Substitutions in a minibinder against SixA

The target is SixA, a putative phosphohistidine phosphatase from Catenulispora.

Target sequence: MRHTLILLRHAKSDWPEGIADHDRPLTARGRRDAPRTGVWLVEHHRVPDRAAVSTALRTQETYELAAEKFPASPEVLLKDELYAASAGEMLEVVRETPESVGTLMVVSHNPGTQLLALALADETRPELVAEVRAGYPTNTLTVLEFDGAWAALDPGAASIVAVESPRG

Starting binder sequence: RRRRRRRRFVAVLFEIIYIAFNGGSESQLERLQKRINADDDLTDDQKEQLSLYIHKASEYLRRKRRR

Modelled complex:
């Protein structure tokens, strides 16, 4: 079965005095950028069926702003495990996805998000792999495709088919 | 500029490690977070990475206290 994984790093975040890292909000710039991810996903027919979102405020705000553009709301899972997740921890969350889900979006943090994209990528589009390797700024999404079960997804088993950093 | 920012990043990382493994407290980590947030010599990506390391160190100290 063909599955699509979208890995999204949250949008630009603020550093207000006296706020715990988990609760840092987006900047005005981040709030302009995140809806552009939603527009891009709609325009490219990549609206997810399910979203797994880190519990941090900035990842939740990024998802909510992007999802305002979606024609229908997917099921959203808030996952503590995605906060400060390594690539491996993030992959374990991905592997728990029910097989009925065609397109999963994960909204999380670097370096885990960038590293997972690189770990899963095959050599089908080496120019896109090079773009991901060169940098993964805020509000960057990677679209990966693979054949097989979510539970069996392994390093090297997916193809990166798009990399974008939408800006508002 | 790049070498200076790398040195600053590494110095702060060592401070996080020192606090976590030498009888430090979550309050020390909170104060360090404030210094990181205000540090003009760190990039936003460096601040993000150090903030996540502080989170991991805080988790470690919480687990150690419960033992």
């Amino acid at each position: 079965m063909r599955h699509t994984l979208i890995l999204l790093r949250h949008a630009k975040s603020d550093w207000p005095e006296g706020i715990a890292d988990h609760d840092r909000p987006l900047t005005a710039r981040g709030r302009r950028d995140a809806p552009r991810t939603g527009v891009w996903l709609v325009e490219h027919h990549r609206v997810p069926d399910r979203a797994a979102v880190s519990t941090a405020l900035r990842t939740q705000e990024t998802y909510e702003l992007a999802a305002e553009k979606f024609p229908a709301s997917p099921e959203v899972l808030l996952k503590d495990e995605l906060y400060a997740a390594s690539a491996g921890e993030m992959l374990e969350v991905v592997r728990e996805t029910p097989e009925s889900v065609g397109t999963l979006m994960v909204v999380s943090h670097n370096p885990g998000t960038q590293l997972l994209a690189l770990a899963l990528a095959d050599e089908t589009r080496p120019e896109l792999v090079a773009e991901v390797r060169a940098g993964y700024p805020t509000n960057t999404l990677t679209v990966l495709e693979f054949d097989g079960a979510w539970a069996a997804l392994d390093p090297g088993a997916a193809s990166i088919v798009a990399v974008e950093s939408p800006r508002g | 500029r790049r070498r200076r920012r790398r040195r600053r990043f590494v110095a702060v990382l060592f401070e996080i490690i020192y606090i976590a493994f030498n009888g430090g407290s979550e309050s020390q980590l909170e104060r360090l977070q404030k210094r990181i947030n205000a540090d003009d010599d760190l990039t936003d990506d460096q601040k993000e990475q150090l903030s996540l390391y502080i989170h991991k160190a805080s988790e470690y100290l919480r687990r150690k206290r419960r033992r």

Every structure and binding outcome here comes from computation, not measurement.

Binder His55 rests on target Tyr83, while binder Glu59 has no steady partner. Does phenylalanine in place of His55, with lysine in place of Glu59, sacrifice binding strength?

Prediction: No, strength is roughly preserved, and the starting design remains the running best. Phe55 touches target Tyr83 and Ala84, while Lys59 finds no lasting contact.

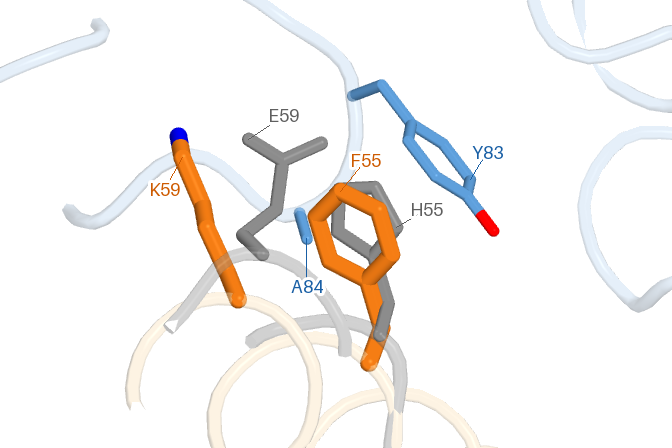
Phenylalanine in place of His55 and lysine in place of Glu59, with old side chains gray, new ones orange, and target Tyr83 and Ala84 blue. Each close-up shows one of several predicted models, with close polar atoms joined by dashes; the discussion ignores those that don't recur across predictions.

Binder Asn37 touches target Trp15, Asp44 pairs with target Lys12, and Glu48 bonds to target His10 and Arg58. Compared with the running best, is binding improved by leucine in place of Asn37, glutamate in place of Asp44 and arginine in place of Glu48?

Prediction: No, binding declines, and no reliable pose emerges. Reversing the charge beside target Arg58 is a plausible cause.

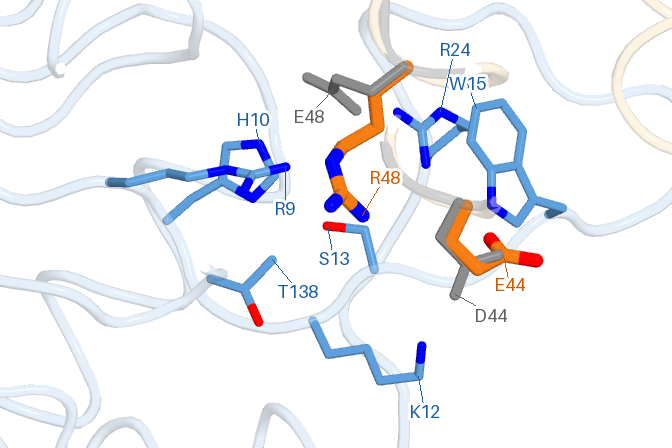
Arginine in place of Glu48 and glutamate in place of Asp44, overlaid on the earlier pose near target His10 and Lys12.

Binder Lys56 forms a salt bridge with target Glu89 and a hydrogen bond to the target's Ala84 backbone, while His55 touches target Tyr83. Does a candidate with phenylalanine in place of His55 and glutamine in place of Lys56 outperform the running best?

Prediction: No, it underperforms, and its placement is uncertain. Leaving target Glu89 without a positive partner may be responsible.

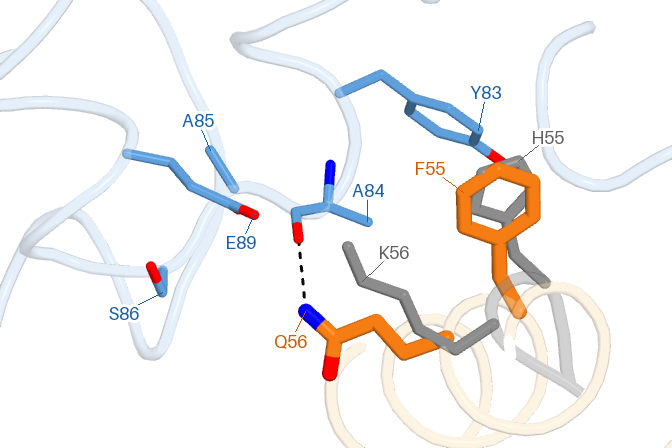
Glutamine in place of Lys56 and phenylalanine in place of His55, with target Tyr83, Ala84 and Glu89.

Binder Gln33 grazes target Trp15, and Glu48 engages target His10 and Arg58. True or false: with phenylalanine in place of Gln33 and tryptophan in place of Glu48, the candidate no longer binds as well as the running best?

Prediction: True, it binds less well, with no dependable pose. A bulky, uncharged ring probably suits the polar surroundings of position 48 poorly.

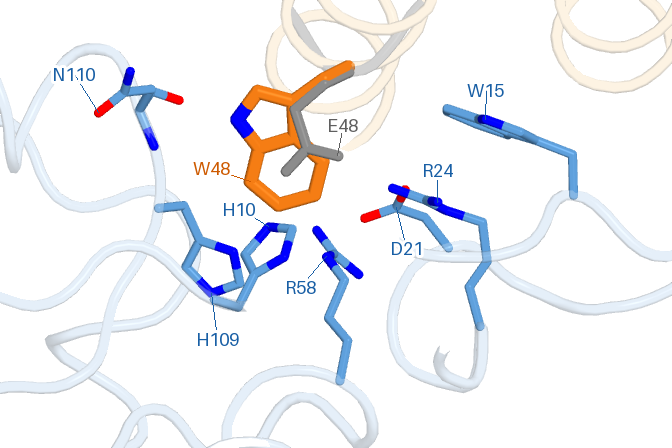
Tryptophan in place of Glu48, overlaid on the earlier pose near target His10, Arg24 and Arg58.

Binder Lys47 and Ser51 lie against target Trp15, and the serine also meets target Asp21. Does valine in place of Lys47, with histidine in place of Ser51, sacrifice binding strength?

Prediction: Yes, strength is sacrificed, and the docking is unclear. Either substitution could disturb the fit around target Trp15.

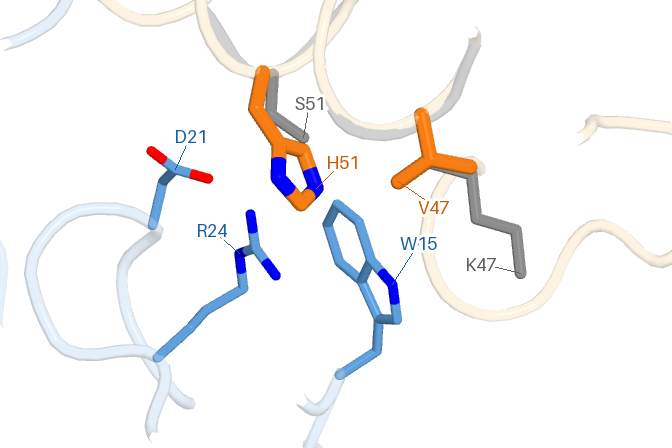
Histidine in place of Ser51 and valine in place of Lys47, overlaid on the earlier pose near target Trp15 and Asp21.

Binder Asp45 and Glu48 form salt bridges with target Arg9 and Arg58, respectively. Is binding improved over the running best by phenylalanine in place of Asp45 and aspartate in place of Glu48?

Prediction: No, binding declines, without a settled pose. Removing one acid and shortening the other may leave both arginines unpaired.

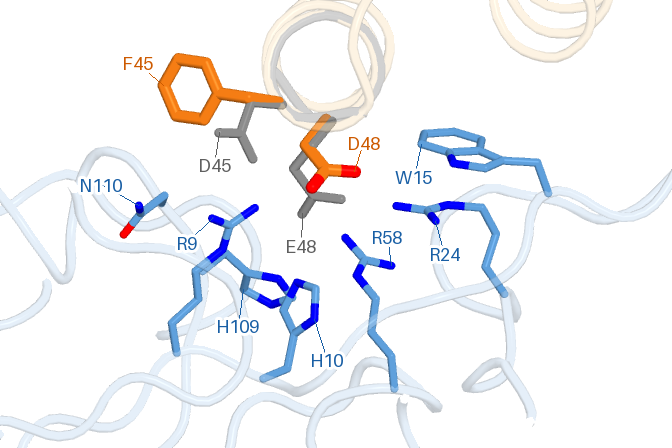
Aspartate in place of Glu48 and phenylalanine in place of Asp45, overlaid on the earlier pose near target Arg9 and Arg58.

Binder Ser51 contacts target Trp15 and Asp21, and His55 contacts target Tyr83. Does a candidate with isoleucine in place of Ser51 and glutamate in place of His55 outperform the running best?

Prediction: No, it underperforms and cannot be placed reliably. Trading a ring for an acid against target Tyr83 may be the cost.

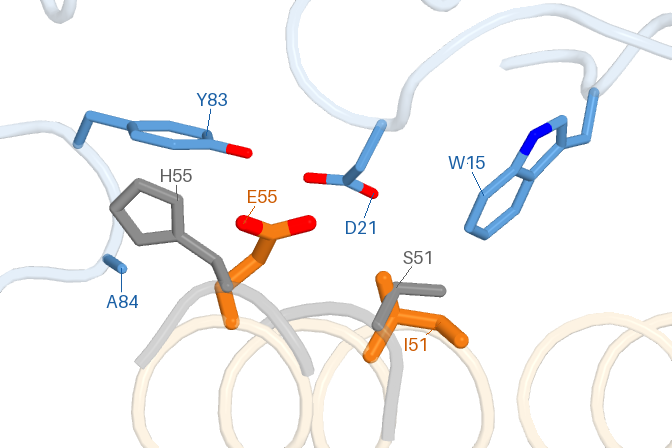
Isoleucine in place of Ser51 and glutamate in place of His55, with target Trp15, Asp21 and Tyr83.

Binder Asn37 and Ser51 touch target Trp15, while Leu52 sits against target Tyr83, Ala84 and His109. True or false: with serine in place of Asn37, isoleucine in place of Ser51 and methionine in place of Leu52, binding falls below the running best?

Prediction: False; it binds better and becomes the running best. Ser37 and Ile51 keep their predecessors' partners, and Met52 meets target Ala84 and Pro111. Binder Asp44 gains a hydrogen bond to target Trp15, although Lys56 stops packing against target Ala84 and Glu59 nears the like-charged target Glu89. Isoleucine may cover the tryptophan ring better, but its share is not isolated.

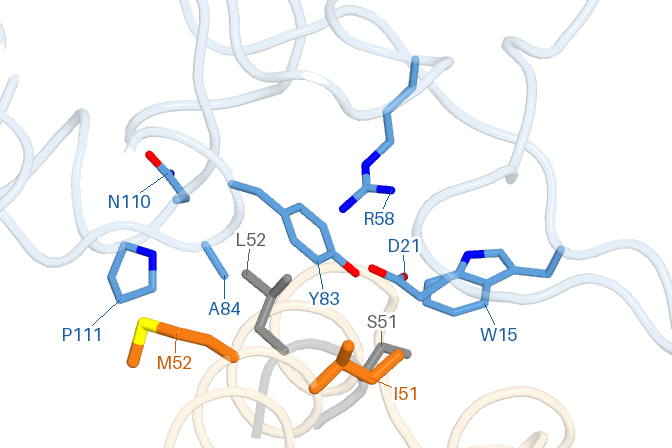
Methionine in place of Leu52 and isoleucine in place of Ser51, with target Trp15, Ala84 and Pro111.

Binder Ser37 touches target Trp15, and Asp45 pairs with target Arg9. Does threonine in place of Ser37, with leucine in place of Asp45, sacrifice binding strength?

Prediction: Yes, a great deal, and no trustworthy pose remains. Leucine cannot form the salt bridge, which likely contributes.

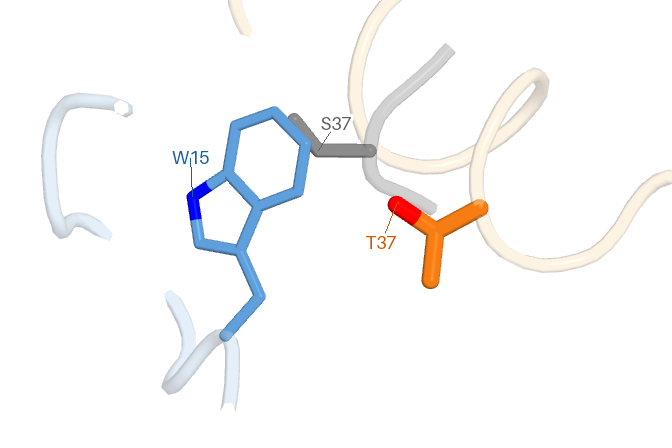
Threonine in place of Ser37, with target Trp15.

Binder Gln49 touches target Pro111, Ile51 lies on target Trp15 and Asp21, and Lys56 pairs with target Glu89. Is binding improved over the running best by phenylalanine in place of Gln49, glutamate in place of Ile51 and leucine in place of Lys56?

Prediction: No, binding declines sharply, and the pose is uncertain. An acid beside target Asp21 and a lost salt bridge could both hurt.

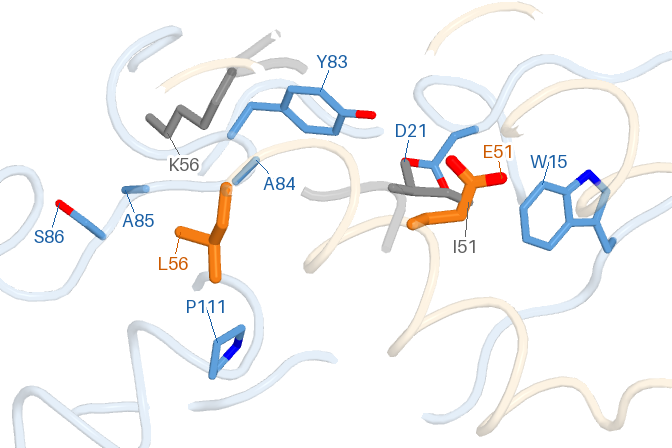
Glutamate in place of Ile51 and leucine in place of Lys56, with target Trp15, Asp21 and Ala84.

Binder Glu48 now bonds to target Arg9, His10 and His109, while Met52 touches target Ala84 and Pro111. Does a candidate with glutamine in place of Glu48 and phenylalanine in place of Met52 outperform the running best?

Prediction: No, it underperforms badly, with no clear docking. Glutamine lacks the charge for a salt bridge, and the rigid ring may crowd its neighbours.

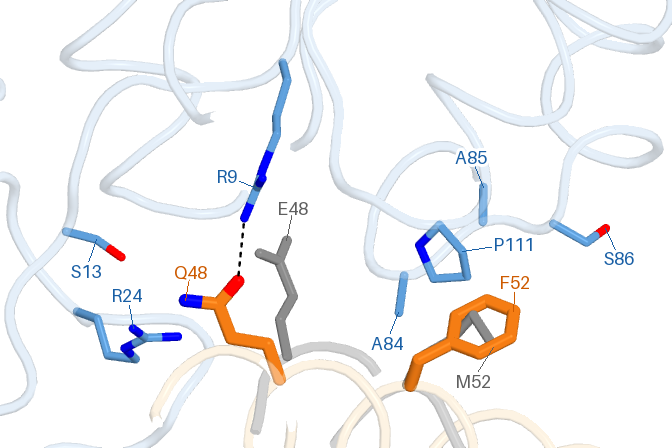
Glutamine in place of Glu48 and phenylalanine in place of Met52, with target Arg9, Ala84 and Pro111.

Target Glu89 pairs with binder Lys56 but also lies near binder Glu59. True or false: with glutamine in place of Lys56 and lysine in place of Glu59, the candidate no longer binds as well as the running best?

Prediction: False; it binds better, and both substitutions carry forward. Gln56 hydrogen-bonds to target Glu89, and Lys59 takes over the salt bridge. Turning repulsion into attraction may explain why glutamine fares better here than it does alongside Glu59.

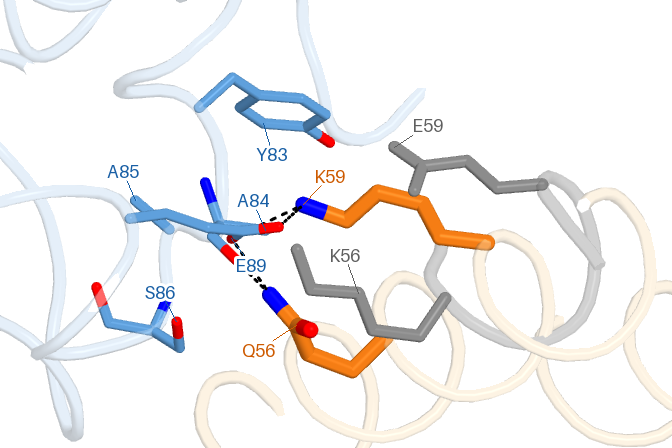
Glutamine in place of Lys56 and lysine in place of Glu59, with target Ala84 and Glu89.

Binder Asp45 pairs with target Arg9, and Ile51 rests on target Trp15 and Asp21. Does glutamate in place of Asp45, with tryptophan in place of Ile51, sacrifice binding strength?

Prediction: Yes, much strength is sacrificed. Both positions keep their partners and Glu48 gains a salt bridge to target Arg24, but binder Asp44 loses its hydrogen bond to target Trp15. Larger side chains may strain the fit, though the contacts hardly explain so large a drop.

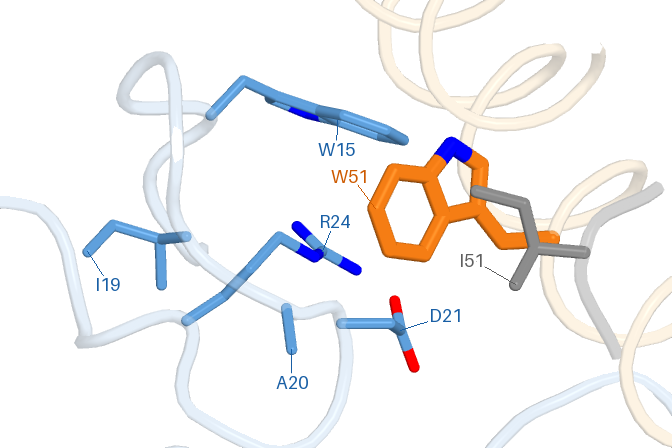
Tryptophan in place of Ile51, with target Trp15, Asp21 and Arg24.

Binder Glu48 engages target Arg9, His10 and Arg58, while His55 touches target Tyr83 and Ala84. Is binding improved over the running best by tyrosine in place of Glu48 and phenylalanine in place of His55?

Prediction: No, binding declines steeply, with no credible pose. Since the first candidate tolerates Phe55, losing the acid is the likelier cause.

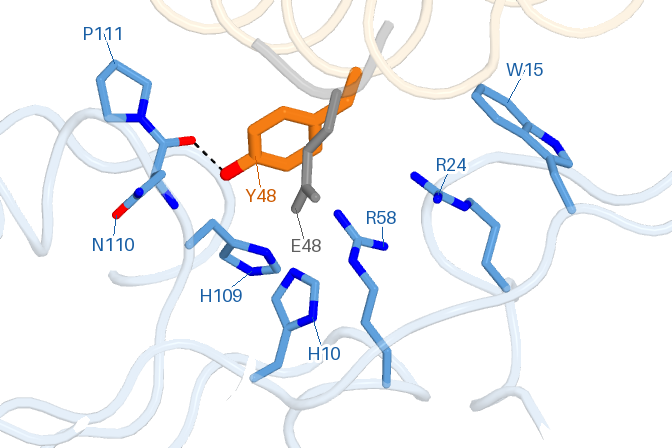
Tyrosine in place of Glu48, with target His10, Arg24 and Arg58.

Binder Met52 sits against target Tyr83, Ala84 and His109, and Gln56 hydrogen-bonds to target Glu89. Does a candidate with arginine in place of both Met52 and Gln56 outperform the running best?

Prediction: No, it underperforms by a wide margin, and its position is unresolved. Putting a charge where methionine packs is probably costly.

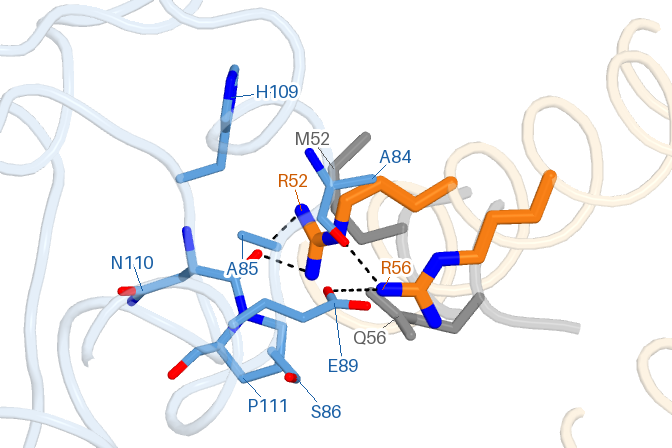
Arginine in place of both Met52 and Gln56, with target Ala84, Glu89 and His109.

Binder Arg1, Gln49 and Ile54 currently make no lasting target contact. True or false: with asparagine in place of Arg1, histidine in place of Gln49 and serine in place of Ile54, binding falls below the running best?

Prediction: False; it binds better, and all three carry forward. His49 just brushes target Pro111 and the others still lack partners, so the contacts leave the gain largely unexplained.

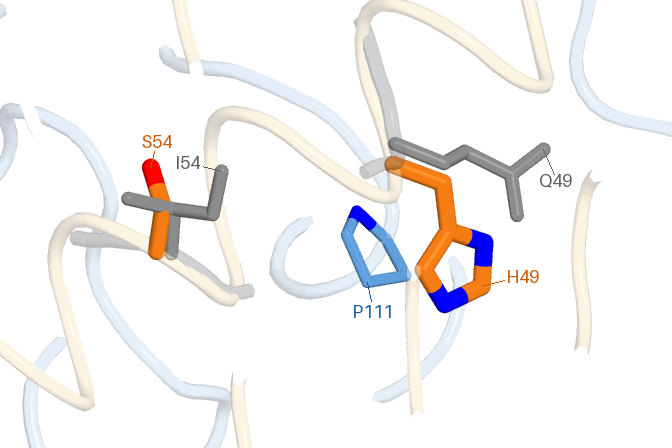
Histidine in place of Gln49 and serine in place of Ile54, with target Pro111.

Binder Glu30 has no steady target partner, while Ile51 lies against target Trp15 and Asp21. Does aspartate in place of Glu30, with serine in place of Ile51, sacrifice binding strength?

Prediction: Yes, strength falls greatly. Asp30 remains out of contact and Ser51 only skims the two target residues, suggesting that isoleucine's nonpolar bulk matters.

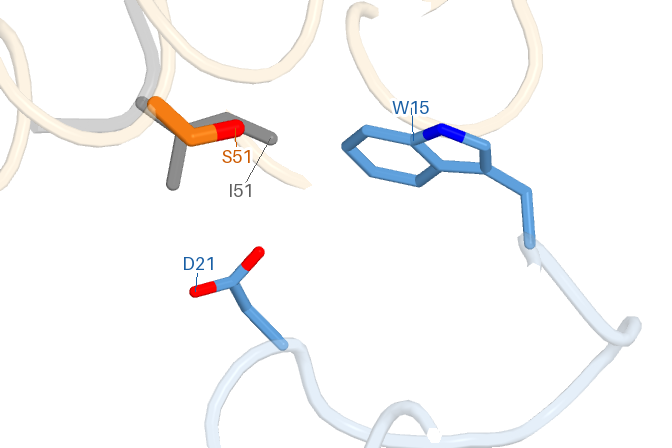
Serine in place of Ile51, with target Trp15 and Asp21.

Binder His55 touches target Tyr83 and Ala84, while Ala57 has no lasting target contact. Is binding improved over the running best by phenylalanine in place of His55 and glycine in place of Ala57?

Prediction: Yes, binding improves, giving a new running best. Phe55 keeps both partners, Gly57 has none, and binder Glu48 gains bonds to target Arg24 and the target's Asn110 backbone. A more hydrophobic ring may seat the helix better, though glycine could contribute.

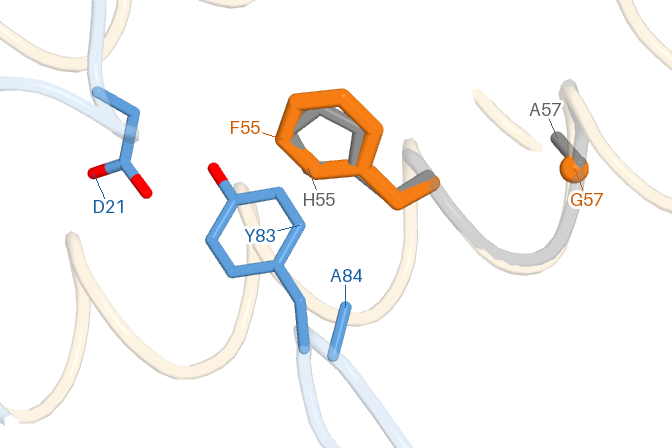
Phenylalanine in place of His55 and glycine in place of Ala57, with target Tyr83 and Ala84.

Binder Lys47 lies on target Trp15, and Lys59 pairs with target Glu89. Does a candidate with glycine in place of Lys47 and arginine in place of Lys59 outperform the running best?

Prediction: No, it underperforms severely, with no reliable placement. Arginine keeps the charge, so the likelier cause is glycine, which removes packing and may loosen the helix.

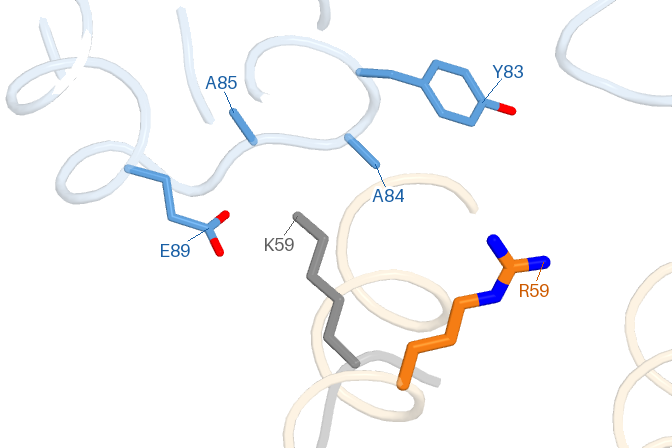
Arginine in place of Lys59, overlaid on the earlier pose near target Tyr83 and Glu89.

The overall best carries Asn1, Ser37, His49, Ile51, Met52, Ser54, Phe55, Gln56, Gly57 and Lys59. It has a confidently modelled interface and is predicted to bind far better than the start.

Final binder sequence: NRRRRRRRFVAVLFEIIYIAFNGGSESQLERLQKRISADDDLTDDQKEHLIMYSFQGSKYLRRKRRR

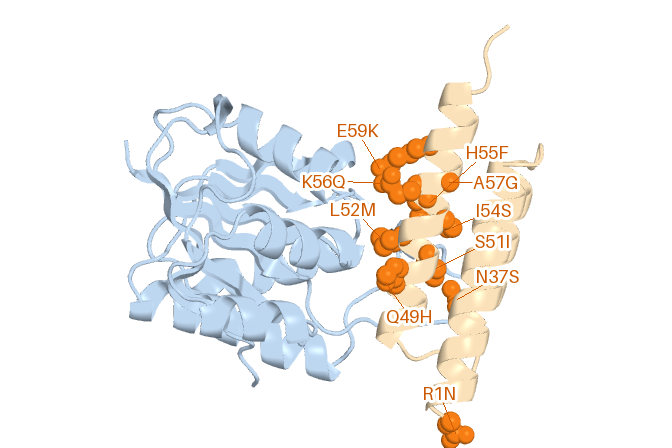
The final complex, with the target pale blue, the binder pale orange and side chains that differ from the start as orange spheres.

The predictions favor an interface carried mainly by the binder's third helix. Its acids meet the target's basic patch: Asp44 pairs with target Lys12, Asp45 with target Arg9, and Glu48 with target Arg9, His10 and Arg24. Every candidate that replaces Glu48 fares worse, though none changes it alone.

They also favor packing, with Lys47 and a medium-sized nonpolar Ile51 against target Trp15, and a flexible Met52 and aromatic Phe55 against target Tyr83 and Ala84. Target Glu89 appears to want a positive partner, supplied by Lys59 with a hydrogen bond from Gln56. Although substitutions come in groups, making each lesson an inference, the predictions discourage removing the interface acids, placing charges at binder positions 51, 52 or 55, shrinking Lys47, and making position 51 much smaller or larger.